# Editing a nanobody against a Clostridium perfringens DUF4391 protein

The target was the DUF4391 domain-containing protein from Clostridium perfringens: MDIKEVLDLPVKSVVNKKLPKNQIQGKVDKKSSDILTKDVEGIYIYSVLNKSTSNIMPYQNEDFNISEVMVLEVKLREIKNINTIRKIFHNIIPNPIILVLSYEGKIEISVGMKRLNKNDSMKVILGDIVLTKFIDLVNTESYEKKFLEQIKITSLPQLNLYELYKSLENHIVLTKFFEVVDDYIVGVDKIDKALELLNKYEKFEEEINTYEKNKKAEANFGRQMEWHVKIKKLEKKLDSLKEEMKGLC

The starting nanobody, numbered sequentially along its chain, was: QVQLVESGGGLVQPGGSLRLSCAASGRGLGLYAINWVRQPPGKGLEWVSGIIWFLGITTYADSVEGRFTIIRDNDKKMVYLQMTSLKTEDTAVYYCAKGGFYSEVSDLDYEGQGTQVTVSS

Predicted starting complex, target first:
Amino acid sequence: MDIKEVLDLPVKSVVNKKLPKNQIQGKVDKKSSDILTKDVEGIYIYSVLNKSTSNIMPYQNEDFNISEVMVLEVKLREIKNINTIRKIFHNIIPNPIILVLSYEGKIEISVGMKRLNKNDSMKVILGDIVLTKFIDLVNTESYEKKFLEQIKITSLPQLNLYELYKSLENHIVLTKFFEVVDDYIVGVDKIDKALELLNKYEKFEEEINTYEKNKKAEANFGRQMEWHVKIKKLEKKLDSLKEEMKGLC
Amino acid sequence: QVQLVESGGGLVQPGGSLRLSCAASGRGLGLYAINWVRQPPGKGLEWVSGIIWFLGITTYADSVEGRFTIIRDNDKKMVYLQMTSLKTEDTAVYYCAKGGFYSEVSDLDYEGQGTQVTVSS
């Protein structure tokens, strides 16, 4: 499948240059190096988004120096050791990247915002990495199509590279809608509300999981029923949140 | 922001050697490719060599490949251009320039005054 088409990348931005594995292996520990040998077929600097290639402005201040966003494709031999592979590339490349892990027509997309390291001019600080599940590009679900359409470069904010990358980050977080409501948001104006609702949903879900564990561990039938009642109240709140989330789709 | 200052030019006979230095300062240095460009007398800017800082990948113009070597020193925040087998056509003002990955010569950012290299008998 063509990453240029999936992300609607500017023609001028496409480089598709292979990065030799040994350039990365020399910068990681032995376990990580062995994983790259076994589980990675190839590494490609697929695309570079900068002012020249995309007409999207850099974002530079005391905390950020975002003049390029790199689309990095890592072709996998198997869907194996994915967490390690993802961390290697987000840590070792100082530019913000759109990391695309690919395997037999399936892709995972991840991003991680980076800040300037005030203590080391050669380094950056990597924030949380957010990621999708693998999306089958041959057999794409309707809600996955809604997501993919909204992360095309032309569909993201064009003001500067920070706003583009942040909006992409938010969309990737919101792919949790796939599992919660079997649908996805439509419209950039829905992102903030969707994130708010998803956060509330996840908090109630965590509380339910805690109460389920307490209920299972409880020997006294009366106290077991008290936990059951608390769980049912939270489940009702979750159902209401799901309806609100569906209303954004 | 990254600032670059070049030095090390001089007068050399054909076949000689010379090493140019580019001192880098500022935050985010690893985010850039660092390039050497030159301006021969009466001509426009010509790309010579580049290095992608964090990966250490080097590239060279056909006219200098095999004769020039670009070298990075992370600890000293230096990029060098080691020139050997110098020819009279290498005579130029040499500039150290920053850019992104795969930038065109016209898109490279340089602030220095350049360093003169003169190759003559």

Every structure and binding effect described here was computed, not measured.

## Around the three binding loops

The first step made the edit L55V in the binder's second loop, CDR2. The starting design could not be placed reliably on the target, so the partners of Leu55 were unknown. Predicted binding was weaker, and the start remained the running best. The valine variant had no dependable pose either, leaving the cost of the shorter side chain unexplained.

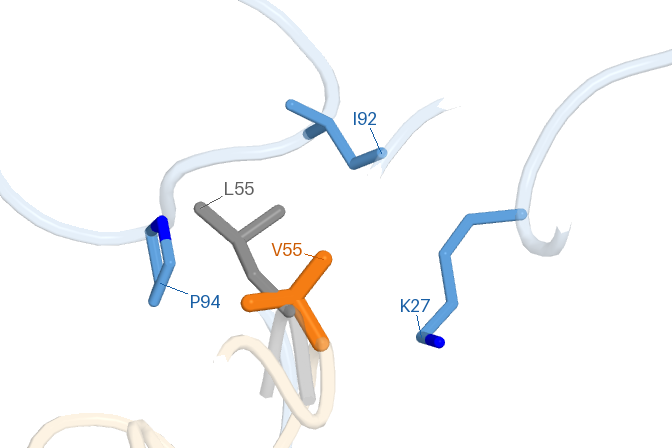
L55V is shown near target Lys27, Ile92 and Pro94, with the old binder laid onto the new pose, the old side chain gray, the new one orange and target residues blue. These views use one predicted model apiece and draw its polar contacts as dashes; the text counts only contacts that most of the models share.

Step two, Y102G, removed an aromatic side chain of unknown contacts from CDR3. The variant ranked lower than the start, and its placement was also uncertain. Glycine offers little packing surface and makes a loop more flexible, and either effect could have contributed.

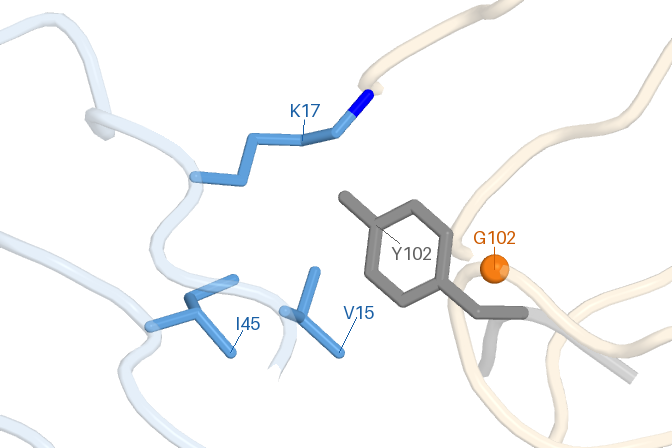
Y102G is shown with target Val15, Lys17 and Ile45.

Back in CDR2, F54I exchanged a flat ring, its partners also unresolved, for a branched aliphatic side chain. The modelled interaction got weaker. No trustworthy pose emerged, but hydrophobic character alone seemed insufficient at this position.

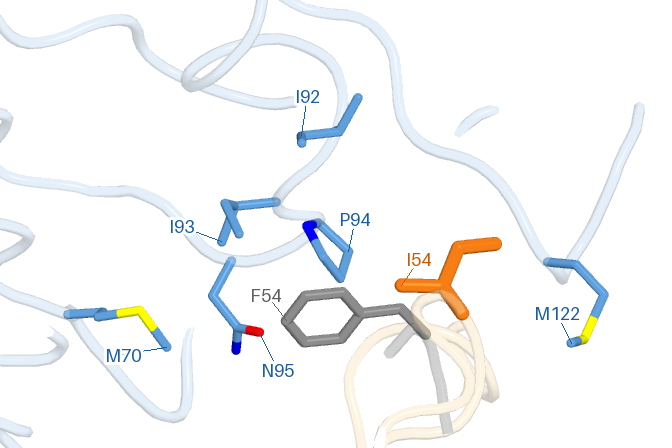
F54I is shown among target Met70, Ile93, Pro94 and Met122.

In CDR1, G30K put a long, positively charged side chain on a glycine with no assignable contacts. Predicted binding was reduced. The binder's placement stayed ambiguous, so the effects of charge, bulk and lost flexibility could not be separated.

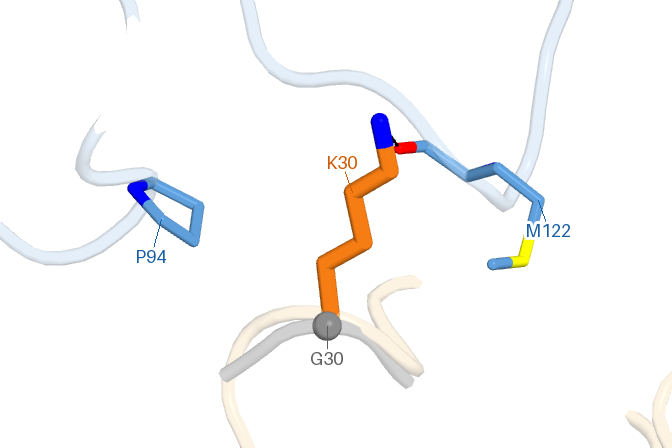
G30K is shown beside target Pro94 and Met122.

Step five, I57L, moved the branch point of a CDR2 side chain whose partners were undefined. Predicted binding was essentially unchanged, and the start was kept. Leu57 lay against target Lys17, whose long hydrocarbon stem can support nonpolar packing. The two isomers probably served about equally well.

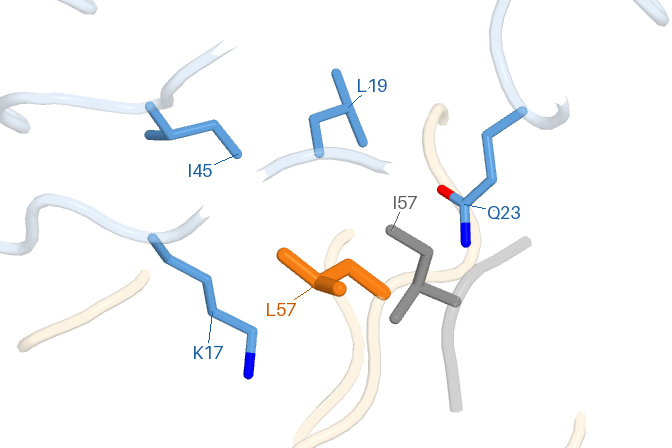
I57L is shown with target Lys17, Leu19, Gln23 and Ile45.

Next, D107K reversed a charge in CDR3, where Asp107 had no established partner. This edit was predicted to destabilize the complex. The position may prefer a short or acidic side chain, although there was no reliable pose to show why.

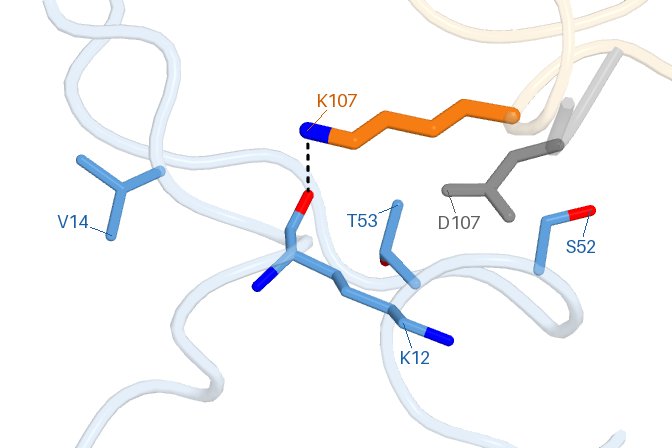
D107K is shown near target Lys12, Ser52 and Thr53, with the old binder laid onto the new pose.

The seventh step, L29R, replaced a CDR1 leucine, again of unknown contacts, with a longer, charged residue. It ranked below the start. Its binding geometry was unresolved, so a need for nonpolar surface here was only a tentative explanation.

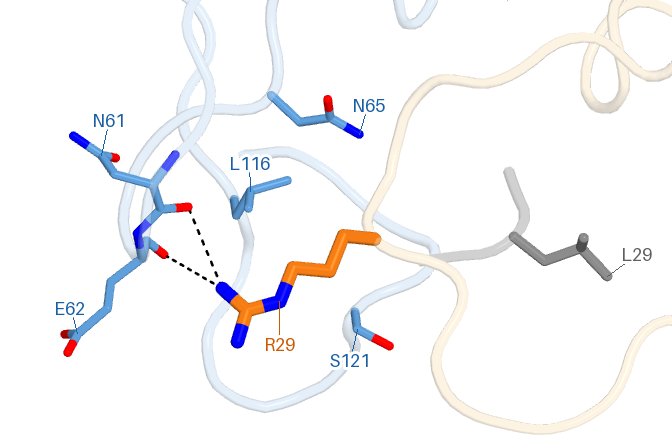
L29R is shown near target Glu62, Asn65, Leu116 and Ser121, with the old binder laid onto the new pose.

## CDR2 and CDR1 near target Pro94

Step eight, F54S, put a small polar residue in place of the CDR2 phenylalanine, whose contacts in the start were uncertain. Predicted binding was improved, and this variant became the running best.

The binder now had a credible pose, in which Ser54 rested against target Pro94 and its backbone formed a hydrogen bond to target Lys27. That bond did not involve the serine hydroxyl. The smaller side chain may instead have helped by letting the loop settle against the target.

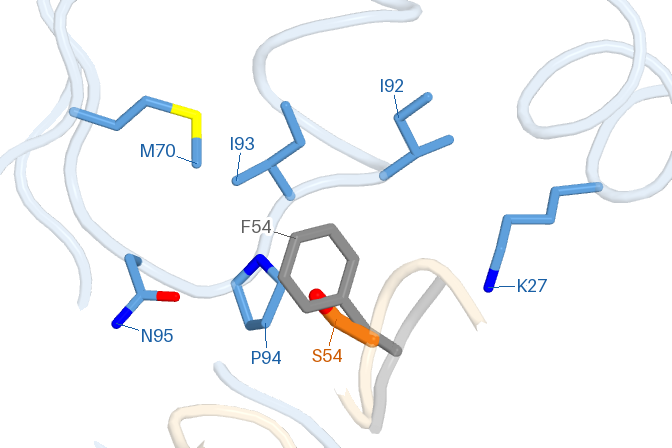
F54S is shown with target Lys27, Ile93, Pro94 and Asn95.

On that background came G30N in CDR1, where Gly30 only grazed target Pro94, Ser121 and Met122. The modelled interaction got stronger, and Asn30 was carried forward with Ser54.

Asn30 made close contact with target Pro94 and Met122 and formed a hydrogen bond to the Met122 backbone. A compact amide probably suited this spot because it could fill space left by glycine while pairing with an exposed main-chain group.

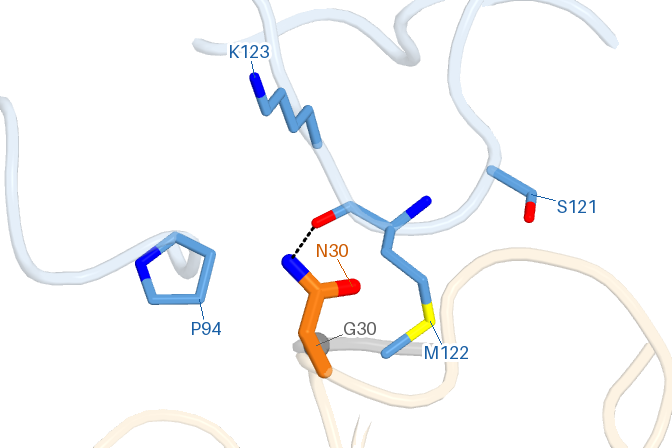
G30N is shown with target Pro94, Ser121, Met122 and Lys123.

## CDR3 near target Glu68 and Met70

Step ten made the edit F101K. In the running best, Phe101 leaned on target Glu68 and Met70, and its backbone was hydrogen-bonded to Glu68. Predicted binding was far weaker, so phenylalanine stayed.

The lysine variant could no longer be placed with confidence. A nearby glutamate might seem to invite a positive charge, but the existing hydrogen bond came from the binder's main chain. The side chain's job was probably to provide a broad nonpolar surface, which lysine supplies poorly.

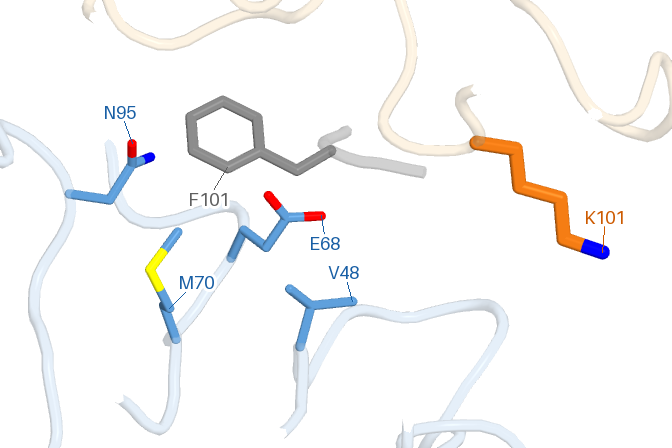
F101K is shown near target Val48, Glu68 and Met70, with the variant laid onto the earlier design's pose.

## The surface around target Met122 and Pro94

The next edit was N30W, at the asparagine that touched target Pro94 and Met122 and bonded to the Met122 backbone. The variant ranked far lower than the running best and was set aside.

Trp30 kept all those interactions and also reached target Ser121. Elsewhere, however, binder Leu29 lost contact with target Met122, and binder Phe101 with target Met70. The bulky indole apparently fitted only by disturbing other parts of the interface, so its own contacts gave a misleading picture.

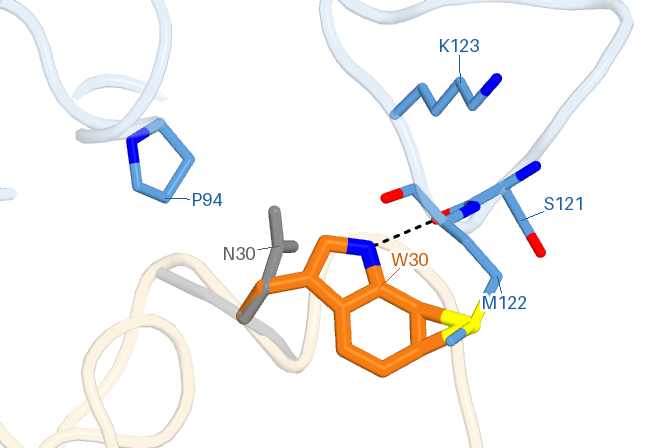
N30W is shown with target Pro94, Ser121, Met122 and Lys123.

Step twelve, S54F, put phenylalanine back into CDR2, now alongside Asn30. In this running best, Ser54 simply lay against target Pro94. Predicted binding was reduced, and serine was retained.

Phe54 touched target Ile93 as well as Pro94, so the contacts alone did not explain the decline. Accommodating the ring may have cost more than the added packing returned, consistent with the earlier comparison of these two residues.

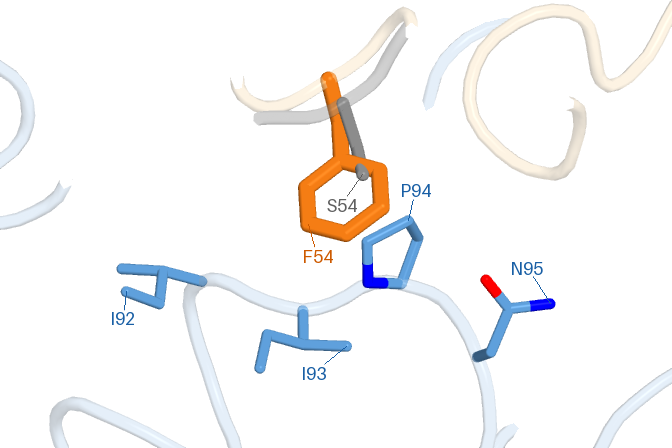
S54F is shown with target Ile92, Ile93, Pro94 and Asn95.

S54I then replaced the same serine, still resting on target Pro94, with isoleucine. The edit was predicted to destabilize the complex greatly and was not kept.

The variant had no convincing placement. Across the steps at this position, serine ranked above phenylalanine, and phenylalanine above isoleucine, so size alone could not account for the order. Isoleucine branches right next to the backbone, and bulk there may have been even harder to accommodate than a ring held farther out.

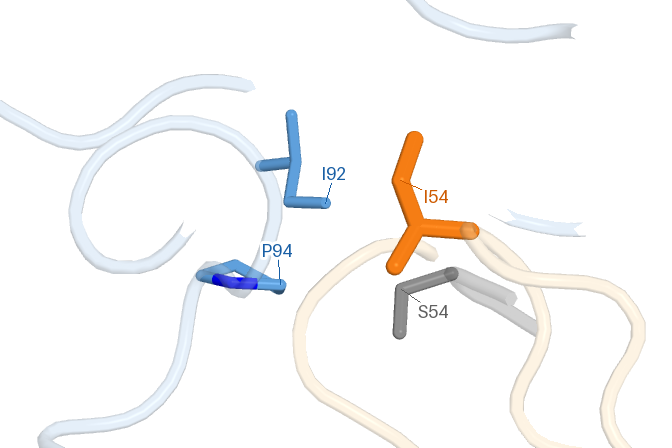
S54I is shown beside target Ile92 and Pro94.

## CDR3 near target Val15, Asn50 and Ser52

Step fourteen made the edit Y102I, at a tyrosine that lay across target Val15, Lys17 and Ile45. The variant ranked higher and became the running best, adding Ile102 to Asn30 and Ser54.

Ile102 kept the contact with target Val15, exchanged the other two for Val48 and Thr53, and used its backbone to form a hydrogen bond to target Asn50. Other binder residues adjusted too. Ile57 met target Lys17, while Phe101 gained target Val15 and Val48 and gave up Met70.

A compact hydrophobic side chain probably let CDR3 seat more snugly on the two valines. Glycine at this position had ranked lower in the starting background, suggesting that removing the ring helped only when some packing surface remained.

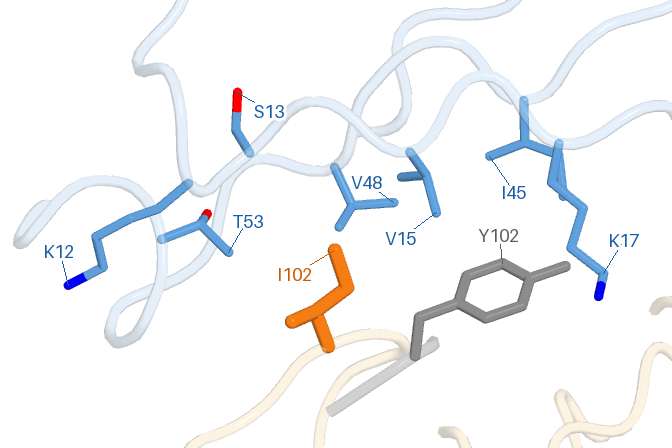
Y102I is shown with target Val15, Lys17, Ile45, Val48 and Thr53.

Farther along the loop, E104D shortened an acidic side chain by one carbon. Glu104 had been hydrogen-bonded through its backbone to target Ser52. The modelled interaction got weaker, and glutamate stayed.

Asp104 preserved that bond, but binder Ile102 lost its contact with target Val48, and binder Arg27 lost its hydrogen bond to the backbone of target Asn117. With the charge unchanged, a plausible cause was an altered loop shape that shifted the binder enough to affect CDR1.

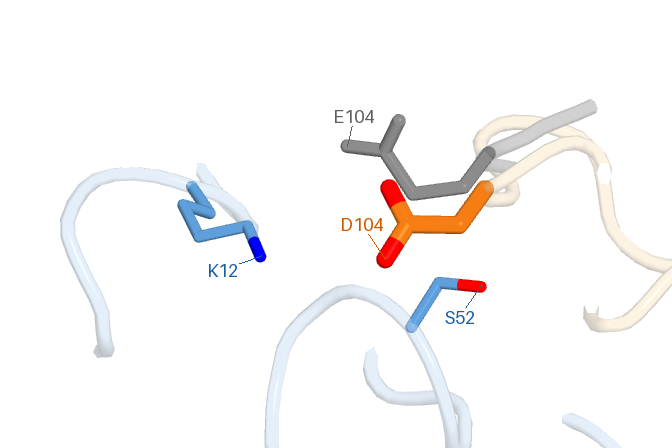
E104D is shown with target Lys12 and Ser52.

The neighbouring edit, S103K, replaced a serine that only brushed target Asn50 and Ser52. Predicted binding was much weaker, leaving the running best as it was.

Lys103 found no lasting partner on the target. The backbone hydrogen bonds on either side of it, from Ile102 to target Asn50 and from Glu104 to target Ser52, disappeared, as did the bond from binder Arg27 to target Asn117. Despite its faint contacts, the small serine probably allowed this stretch of backbone to lie close to the target.

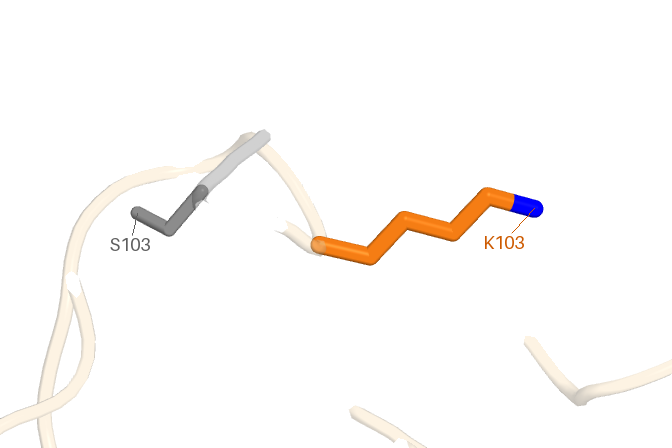
S103K is shown with the old binder laid onto the new pose and no target residue near enough to be drawn.

## The whole interface

The best design overall carried G30N, F54S and Y102I: QVQLVESGGGLVQPGGSLRLSCAASGRGLNLYAINWVRQPPGKGLEWVSGIIWSLGITTYADSVEGRFTIIRDNDKKMVYLQMTSLKTEDTAVYYCAKGGFISEVSDLDYEGQGTQVTVSS

It ranked far higher than the start, although its interface was predicted with only moderate confidence.

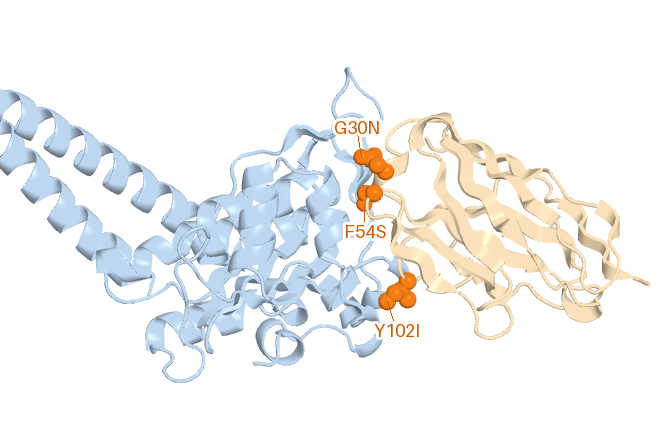
The final complex is shown with the target pale blue, the binder pale orange and the side chains from G30N, F54S and Y102I as orange spheres.

In CDR1, the predictions favored a compact hydrogen-bonding residue at position 30, with asparagine reaching the backbone of target Met122. Binder Leu29, Trp53 and the framework residue Lys77 gathered around the same methionine, consistent with keeping position 29 nonpolar. Binder Arg27, Gly28, Leu31 and Tyr32 added hydrogen bonds to target Asn117, Ser121, Asn95 and Asn65, respectively, though no edit tested them.

In CDR2, they favored a small serine at position 54 beside target Pro94, and leucine over valine at 55 against target Leu19. Position 57, on target Lys17 and Leu19, accepted either isoleucine or leucine when tested in the starting design.

In CDR3, they favored an aromatic ring at 101 and a compact hydrophobic residue at 102, together covering target Val15 and Val48. Serine at 103 and glutamate at 104 appeared to support the loop's fit, with its backbone bonded to target Glu68, Asn50 and Ser52. Binder Asp107 also bonded to Ser52.

The predictions disfavored large or branched hydrophobic residues at 54, tryptophan at 30, glycine at 102 and every positive charge introduced, at 29, 30, 101, 103 and 107. Overall, they favored side chains that covered the target's nonpolar patches while leaving room for main-chain hydrogen bonds.